# Minibinder mutations against spermidine synthase

The target is spermidine synthase from Enterobacteriaceae.

Target sequence: MSNGWDVVMSNTPMEIRTCQDFIERATGRVLINGLGLGMVLHAILQKDDVTHVTVIEKEQDVINLVAASFATDLRVEIINADAMEYCPPAGVTYNACWHDIWTDFATANLAQMDKLESKYRDICDWQGSWGREECEQKLIEFQNLEAD

Starting binder sequence: RKYIFRFFVANDEYDRVEYEALYDLISESTFNYLYEQMAKASGKSIEEIEEEIEEAIENGDGDYLDIEI

Co-folded model of the target and the binder:
């Protein structure tokens, strides 16, 4: 496990399953915060009812490695920006938004999830954050240990 | 700063059953995409990657393959 020196991008079954709701809900115009390996992007692009996808990725090195695989899909726009800072254009709304800027299930991630979800709450039909359930479970477990 | 691609390699029946259930979620096309990314990141052919995964499974050497990029 990387303890903050390395950035680990992975496709473990647990990490794929945390994306299940988004993959099932994605339709129409989609925004994804975080490119990663490009797995979730590739998965939703297999759906004919996904018509546009905007991806916000902070790290140019990740874009350089991954974006070429999507260069010929006209539905895809990849923007080099910090998801926490990015402001969608006025008047744009989304059918689904997915927030995935994290590489672990740290409970501190929940605050960033809340900030992103607050940003998009009024301009998307559905949204979710990678690993929220797992982070919430860890928080509950931590609180139970402290109560003992 | 290093970026590590960690690719899951199922090496027991429980992991294999859970991994196969994901085919319906992300499709075979997306699994093929992941193999292409492994090959691209490592500089190996897809055939070499497949052989490494098969050897790791046969030898019980681990649940995943890490590739530094």
């Amino acid at each position: 496990m990387s303890n903050g020196w390395d950035v680990v991008m992975s496709n473990t079954p647990m990490e794929i399953r945390t994306c299940q709701d988004f993959i099932e809900r994605a339709t129409g115009r989609v925004l994804i915060n975080g490119l990663g390996l490009g797995m979730v992007l590739h998965a939703i692009l297999q759906k004919d009812d996904v018509t546009h996808v905007t991806v916000i990725e902070k790290e140019q090195d990740v874009i350089n490695l991954v974006a070429a695989s999507f260069a010929t899909d006209l539905r895809v726009e990849i923007i080099n920006a910090d998801a926490m800072e990015y402001c969608p254009p006025a008047g744009v709304t989304y059918n689904a938004c997915w927030h995935d800027i994290w590489t672990d299930f740290a409970t501190a991630n929940l605050a960033q999830m809340d900030k992103l979800e607050s940003k998009y709450r009024d301009i998307c039909d559905w949204q979710g954050s990678w690993g929220r359930e797992e982070c919430e479970q860890k928080l509950i477990e931590f609180q139970n240990l402290e109560a003992d | 700063r290093k970026y590590i691609f960690r690719f899951f390699v199922a090496n027991d029946e429980y992991d294999r059953v859970e991994y196969e259930a994901l085919y319906d979620l992300i499709s075979e096309s997306t699994f093929n995409y992941l193999y292409e990314q492994m090959a691209k990141a490592s500089g190996k052919s897809i055939e070499e990657i497949e052989e490494e995964i098969e050897e790791a499974i046969e030898n019980g050497d681990g649940d995943y393959l890490d590739i530094e990029i």

All structures and binding effects described here are computed, not measured.

## Lysine in place of Arg1, asparagine in place of Ser29

What do these mutations do to the starting binder, the first parent sequence? Its Arg1 has no lasting target contact, and Ser29, in helix 2, grazes target His42 and Gln46.

Prediction: The pair is harmless but brings no gain, so the parent sequence stays. Lys1 forms a salt bridge with target Glu59, perhaps too exposed to matter, and Asn29 remains peripheral.

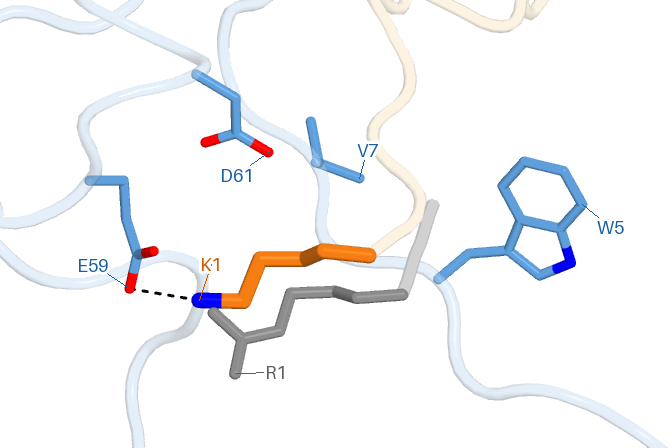
Lysine in place of Arg1 near target Glu59 and Asp61, with the old side chain gray, the new one orange and target residues blue. Throughout, dashed lines are the polar contacts of just the one model drawn; the text counts only contacts that most of the models share.

## Valine in place of Thr30, tyrosine in place of Ile69

How does this variant fare? Binder Thr30 hydrogen-bonds to target His42 and packs against it and Ala43; the terminal Ile69 touches target Leu65.

Prediction: Binding diminishes. Both new residues keep the packing, but valine lacks threonine's hydroxyl. The lost hydrogen bond may be responsible, although binder Ser29 now bonds to His42.

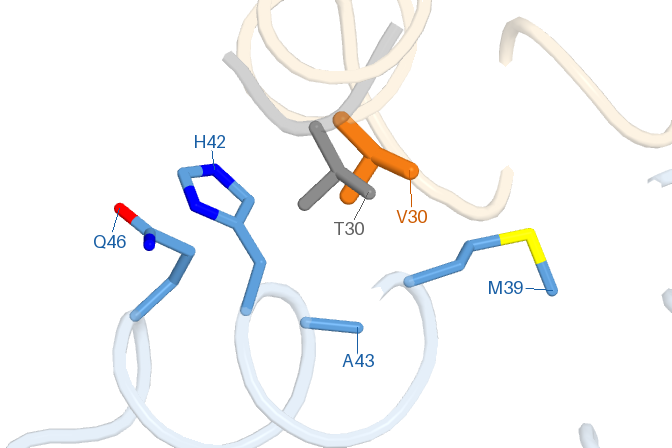
Valine in place of Thr30, beside target His42 and Ala43.

## Glutamine in place of Phe5, tyrosine in place of Arg6

What happens when these neighbors in binder strand 1 change? Phe5 rests on target Met9 and Leu37. Arg6 touches target Val8 and Ser10 and pairs its backbone with Met9 and Asn11.

Prediction: This variant is harmful. Gln5 touches target Val7 instead, and Tyr6 meets Leu37 without the backbone bonds, suggesting disrupted strand pairing.

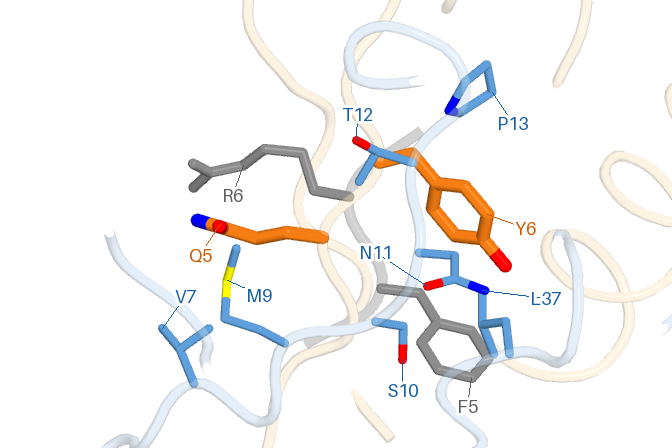
Glutamine in place of Phe5 and tyrosine in place of Arg6, near target Val7, Met9, Asn11 and Leu37.

## Leucine in place of Ile4, proline in place of Leu22

How does the binder respond here? Its Ile4 touches target Asp6 and makes backbone bonds with Val7 and Met9. Leu22, in helix 1, lies against target Pro13 and Ile16.

Prediction: The loss is large, and no reliable bound structure emerges. Proline cannot donate a backbone hydrogen bond and may break the helix, though its effect is not isolated.

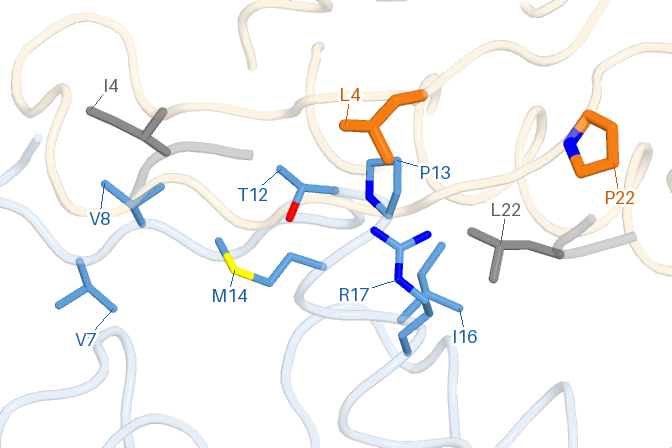
Leucine in place of Ile4 and proline in place of Leu22, overlaid on the earlier pose near target Val7, Pro13 and Ile16.

## Tyrosine in place of Arg1, phenylalanine in place of Leu34

What do aromatic rings do at these binder positions? Arg1 lacks a steady partner, while Leu34, in helix 2, contacts target Met39.

Prediction: Binding diminishes sharply, leaving no dependable pose. Since position 1 tolerated lysine, crowding by Phe34 is the likelier cause.

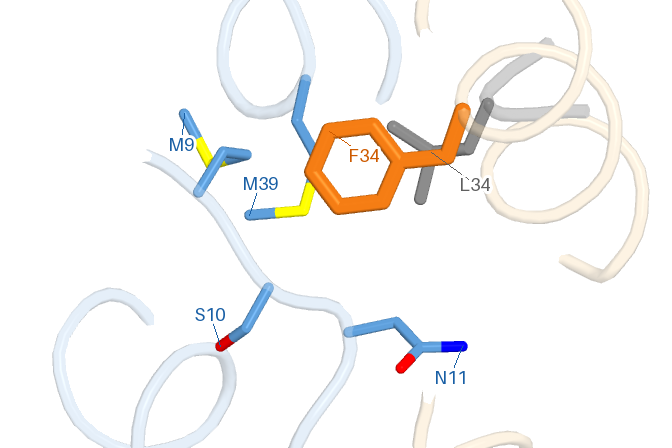
Phenylalanine in place of Leu34, near target Met9 and Met39.

## Aspartate in place of Glu18, tryptophan in place of Tyr33

What follows from a shorter acid and a larger ring? Binder Glu18 forms a salt bridge with target Arg17. Tyr33 hydrogen-bonds to the backbone of target Leu37 and nestles against Gly38, His42 and Phe70.

Prediction: The result is a loss. Asp18 no longer reaches Arg17. Trp33 keeps the packing and adds target Ser69, but loses the hydrogen bond. Either missing polar contact could matter.

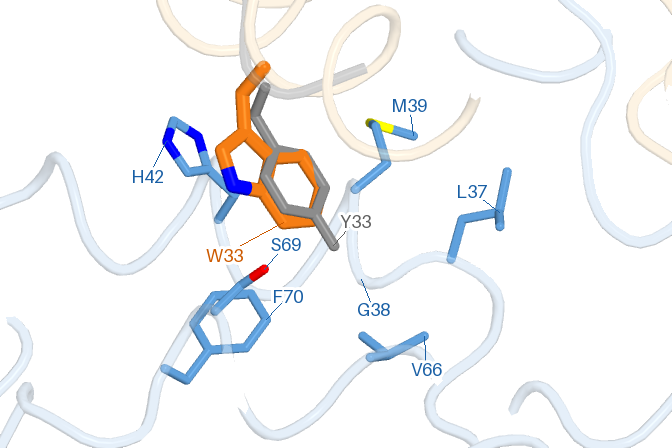
Tryptophan in place of Tyr33, among target Leu37, His42, Ser69 and Phe70.

## Tyrosine in place of Phe5, glutamine in place of Leu25

How does added polarity play out? Binder Phe5 touches target Met9 and Leu37; Leu25, in helix 1, covers target Ile16, Gln20 and Ile23.

Prediction: These mutations are harmful. Tyr5 keeps its contacts and adds target Leu65, but Gln25 disengages, probably because an amide suits this largely hydrophobic patch poorly.

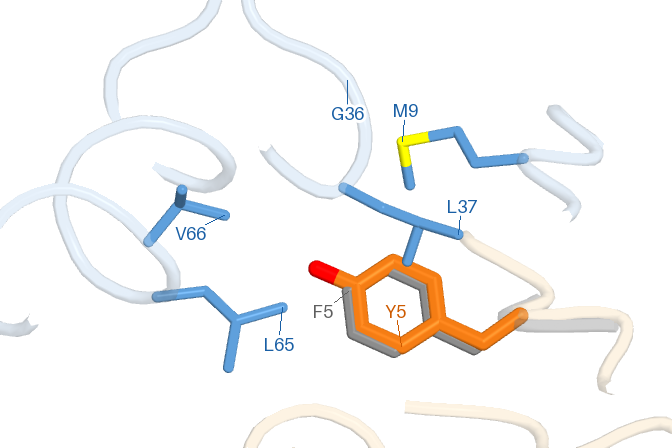
Tyrosine in place of Phe5, near target Met9, Leu37 and Leu65.

## Leucine in place of Phe5

What does this mutation do alone? The binder's Phe5 ring spans target Met9 and Leu37.

Prediction: It boosts binding, and the variant becomes the parent sequence. Leu5 touches only Met9, while binder Ile4 and Arg6 gain packing on target Val7, and Arg6 on Thr12. A smaller hydrophobic side chain may let the strand settle better.

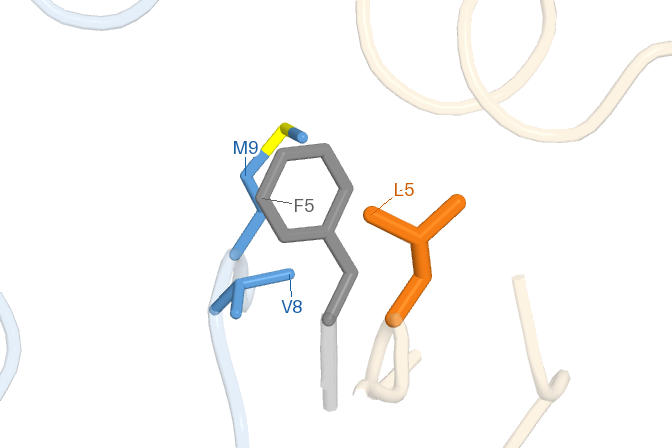
Leucine in place of Phe5 near target Val8 and Met9, with the old binder overlaid on the new pose.

## Isoleucine in place of Leu25, alanine in place of Ser29

How do these helix mutations compare with the parent sequence? Binder Leu25 now contacts target Gln20 and Ile23, and Ser29 skims His42 and Gln46.

Prediction: They are helpful, and both carry forward. Ile25 lies against target Ile16, Arg17 and Gln20, while Ala29 hardly touches His42. Binder Lys40 also gains a hydrogen bond to target Leu65. Isoleucine's shape may fit better, or alanine may steady helix 2.

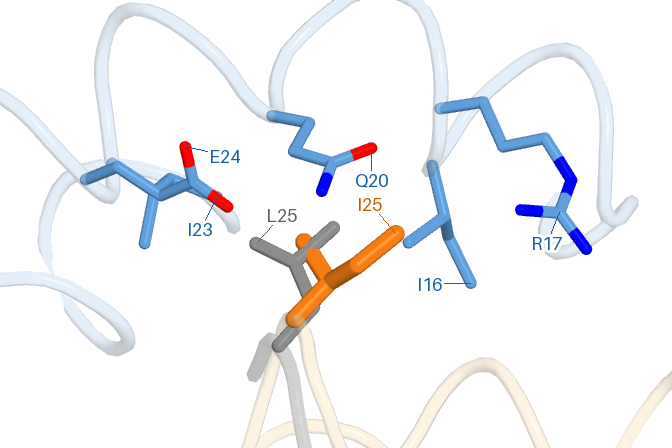
Isoleucine in place of Leu25, against target Ile16, Arg17 and Gln20.

## Glycine in place of Leu22, histidine in place of Tyr33

What comes of smaller residues here? Binder Leu22 contacts target Pro13, Ile16 and Arg17. Tyr33 bonds to the target's Leu37 backbone and packs from there across Gly38, His42, Ser69 and Phe70.

Prediction: Binding falls steeply and the pose shifts. Gly22 loses its hold, and His33 only brushes target Leu37 and Val62. Each helix appears to lose an anchor.

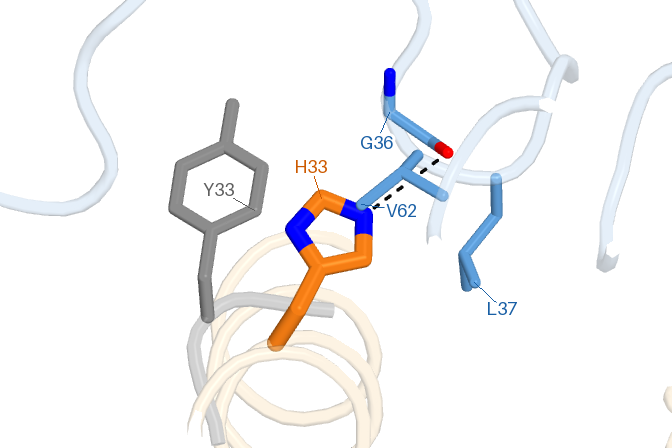
Histidine in place of Tyr33 near target Leu37 and Val62, with the old binder overlaid on the new pose.

## Histidine in place of Tyr19, isoleucine in place of Tyr33

What if both binder tyrosines change? Tyr19, in helix 1, touches target Pro13 and hydrogen-bonds to the Asn11 backbone; Tyr33 bonds similarly to Leu37.

Prediction: The variant is very harmful, with no trustworthy pose. Histidine is shorter and isoleucine has no polar group, so both bonds may be lost.

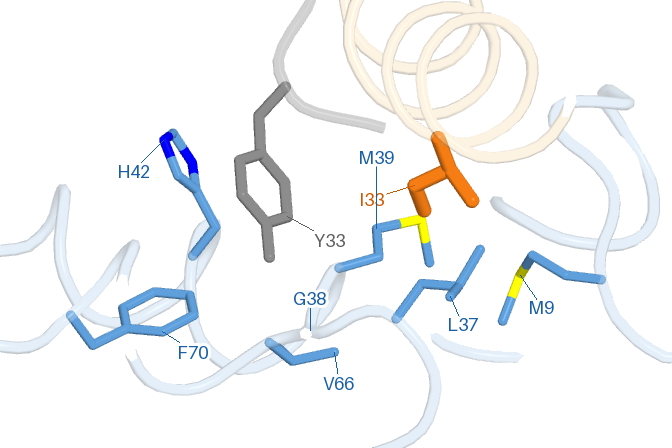
Isoleucine in place of Tyr33, overlaid on the earlier pose near target Leu37, His42 and Phe70.

## Valine in place of Arg6, valine in place of Ile25

How does valine serve at these binder sites? Besides its backbone bonds, Arg6 touches target Ser10 and Thr12. Ile25 meets target Ile16, Arg17 and Gln20.

Prediction: Binding diminishes. Val6 retains the backbone bonds but loses Thr12, and Val25 loses Arg17. Shorter reach plausibly explains the result.

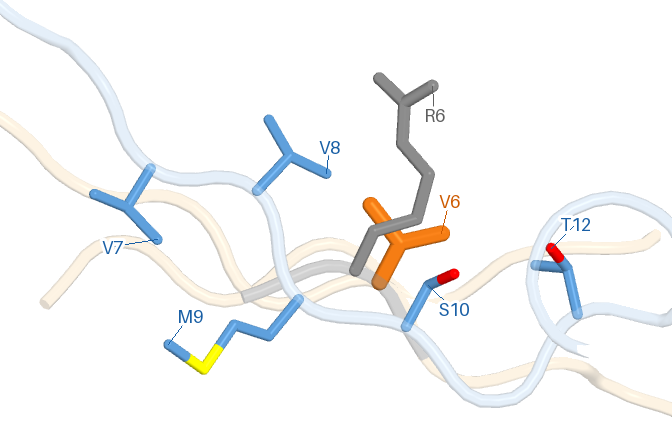
Valine in place of Arg6, near target Met9, Ser10 and Thr12.

## Threonine in place of Ala29, threonine in place of Tyr33

What does threonine do in binder helix 2? Ala29 scarcely meets target His42, whereas Tyr33 sits between target Leu37, His42 and Phe70.

Prediction: A large loss follows, without a credible bound structure. Thr33 is probably too short to replace the ring or its hydroxyl, and both threonines could destabilize the helix.

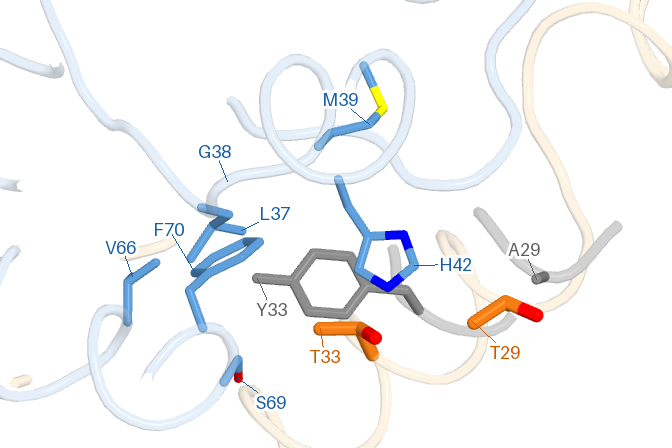
Threonine in place of Tyr33 and of Ala29, near target Leu37, His42 and Phe70.

## Alanine in place of Ile4, tyrosine in place of Phe8

How do these strand mutations fare? Binder Ile4 now only grazes target Asp6 through Met9. Phe8 packs against target Asn11, Thr12 and Pro13, with a backbone bond to Asn11.

Prediction: The pair brings a gain and enters the parent sequence. Ala4 touches target Trp5 and pairs its backbone with Asp6 and Val8, while Tyr8 keeps the old contacts. Less bulk may allow closer strand pairing, though neither mutation is tested alone.

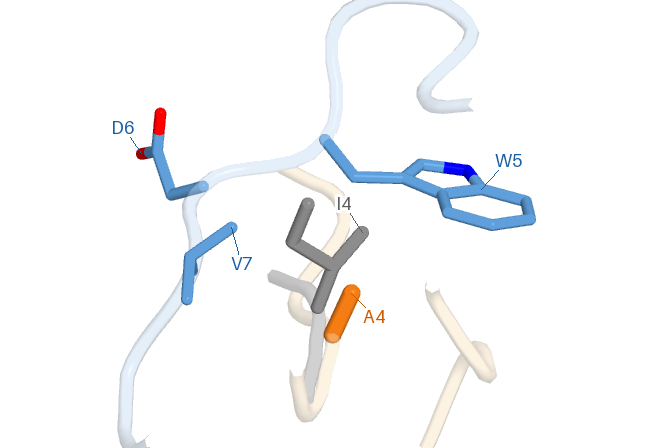
Alanine in place of Ile4, near target Trp5, Asp6 and Val7.

## Serine in place of Arg6, tryptophan in place of Tyr19

What happens with this pair? Binder Arg6 touches target Val7, Ser10 and Thr12 and bonds to the Met9 and Asn11 backbone. Tyr19 also bonds to Asn11 and touches Pro13.

Prediction: Binding diminishes greatly. Ser6 keeps only Val7 and Met9, and Trp19 only Pro13. Losing the hydrogen bonds to Asn11 likely loosens the grip on this target loop.

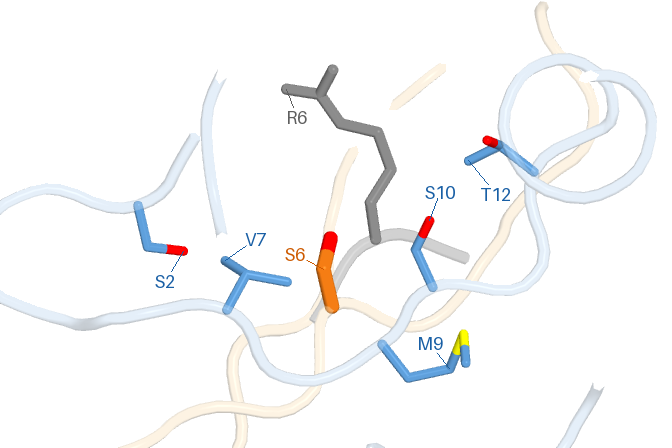
Serine in place of Arg6, near target Val7, Met9, Ser10 and Thr12.

## Leucine in place of Ile26

Does shape matter between the binder's helices, where Ile26 touches target Ile16?

Prediction: The mutation is neutral, and the parent sequence stays. Leu26 keeps the contact, suggesting that either hydrophobic shape fits.

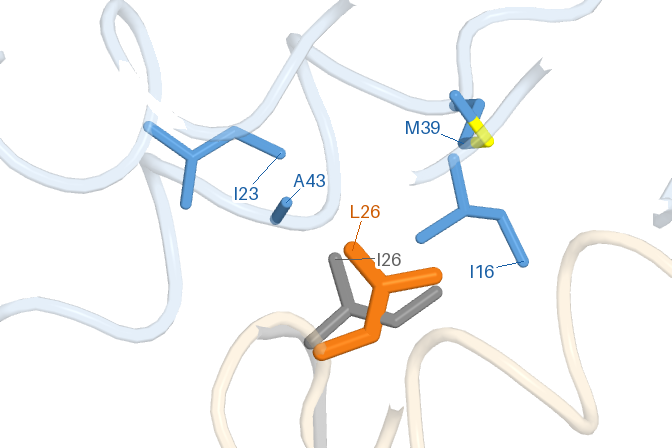
Leucine in place of Ile26, near target Ile16 and Met39.

## What the predictions favor

The best design carries Ala4, Leu5, Tyr8, Ile25 and Ala29, and is predicted to bind far better than the start.

Final binder sequence: RKYALRFYVANDEYDRVEYEALYDIISEATFNYLYEQMAKASGKSIEEIEEEIEEAIENGDGDYLDIEI

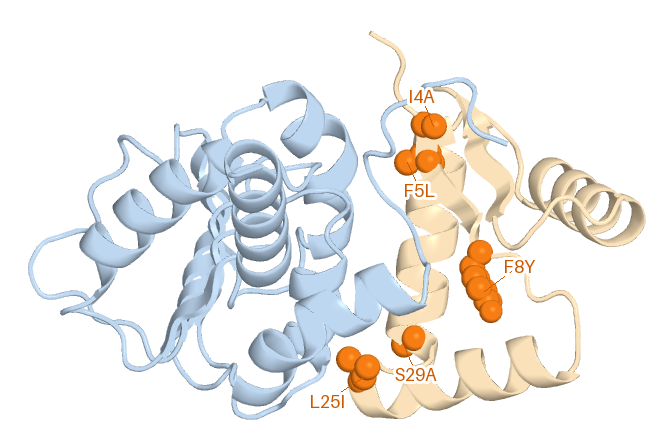
The final complex, with the target pale blue, the binder pale orange and mutated side chains as orange spheres.

The predictions favor a binder strand paired along the target's Asp6 to Asn11 loop, with a small residue at position 4, leucine at 5, a long arginine at 6 and an aromatic ring at 8. In helix 1, they favor Tyr19 bonding to target Asn11, and hydrophobic Leu22 and Ile25 covering the patch around target Ile16. In helix 2, they favor Thr30 bonding to target His42, Leu34 against Met39, and Tyr33, whose ring packs beside His42 and Phe70 while its hydroxyl reaches the Leu37 backbone. Binder positions 1, 26 and 29 appear more forgiving.

Most mutations come in pairs, so individual blame is uncertain. Still, the predictions argue against proline or glycine at binder position 22, a polar or shorter residue at 25, extra bulk at 34, and replacing Arg6, Tyr19 or Tyr33.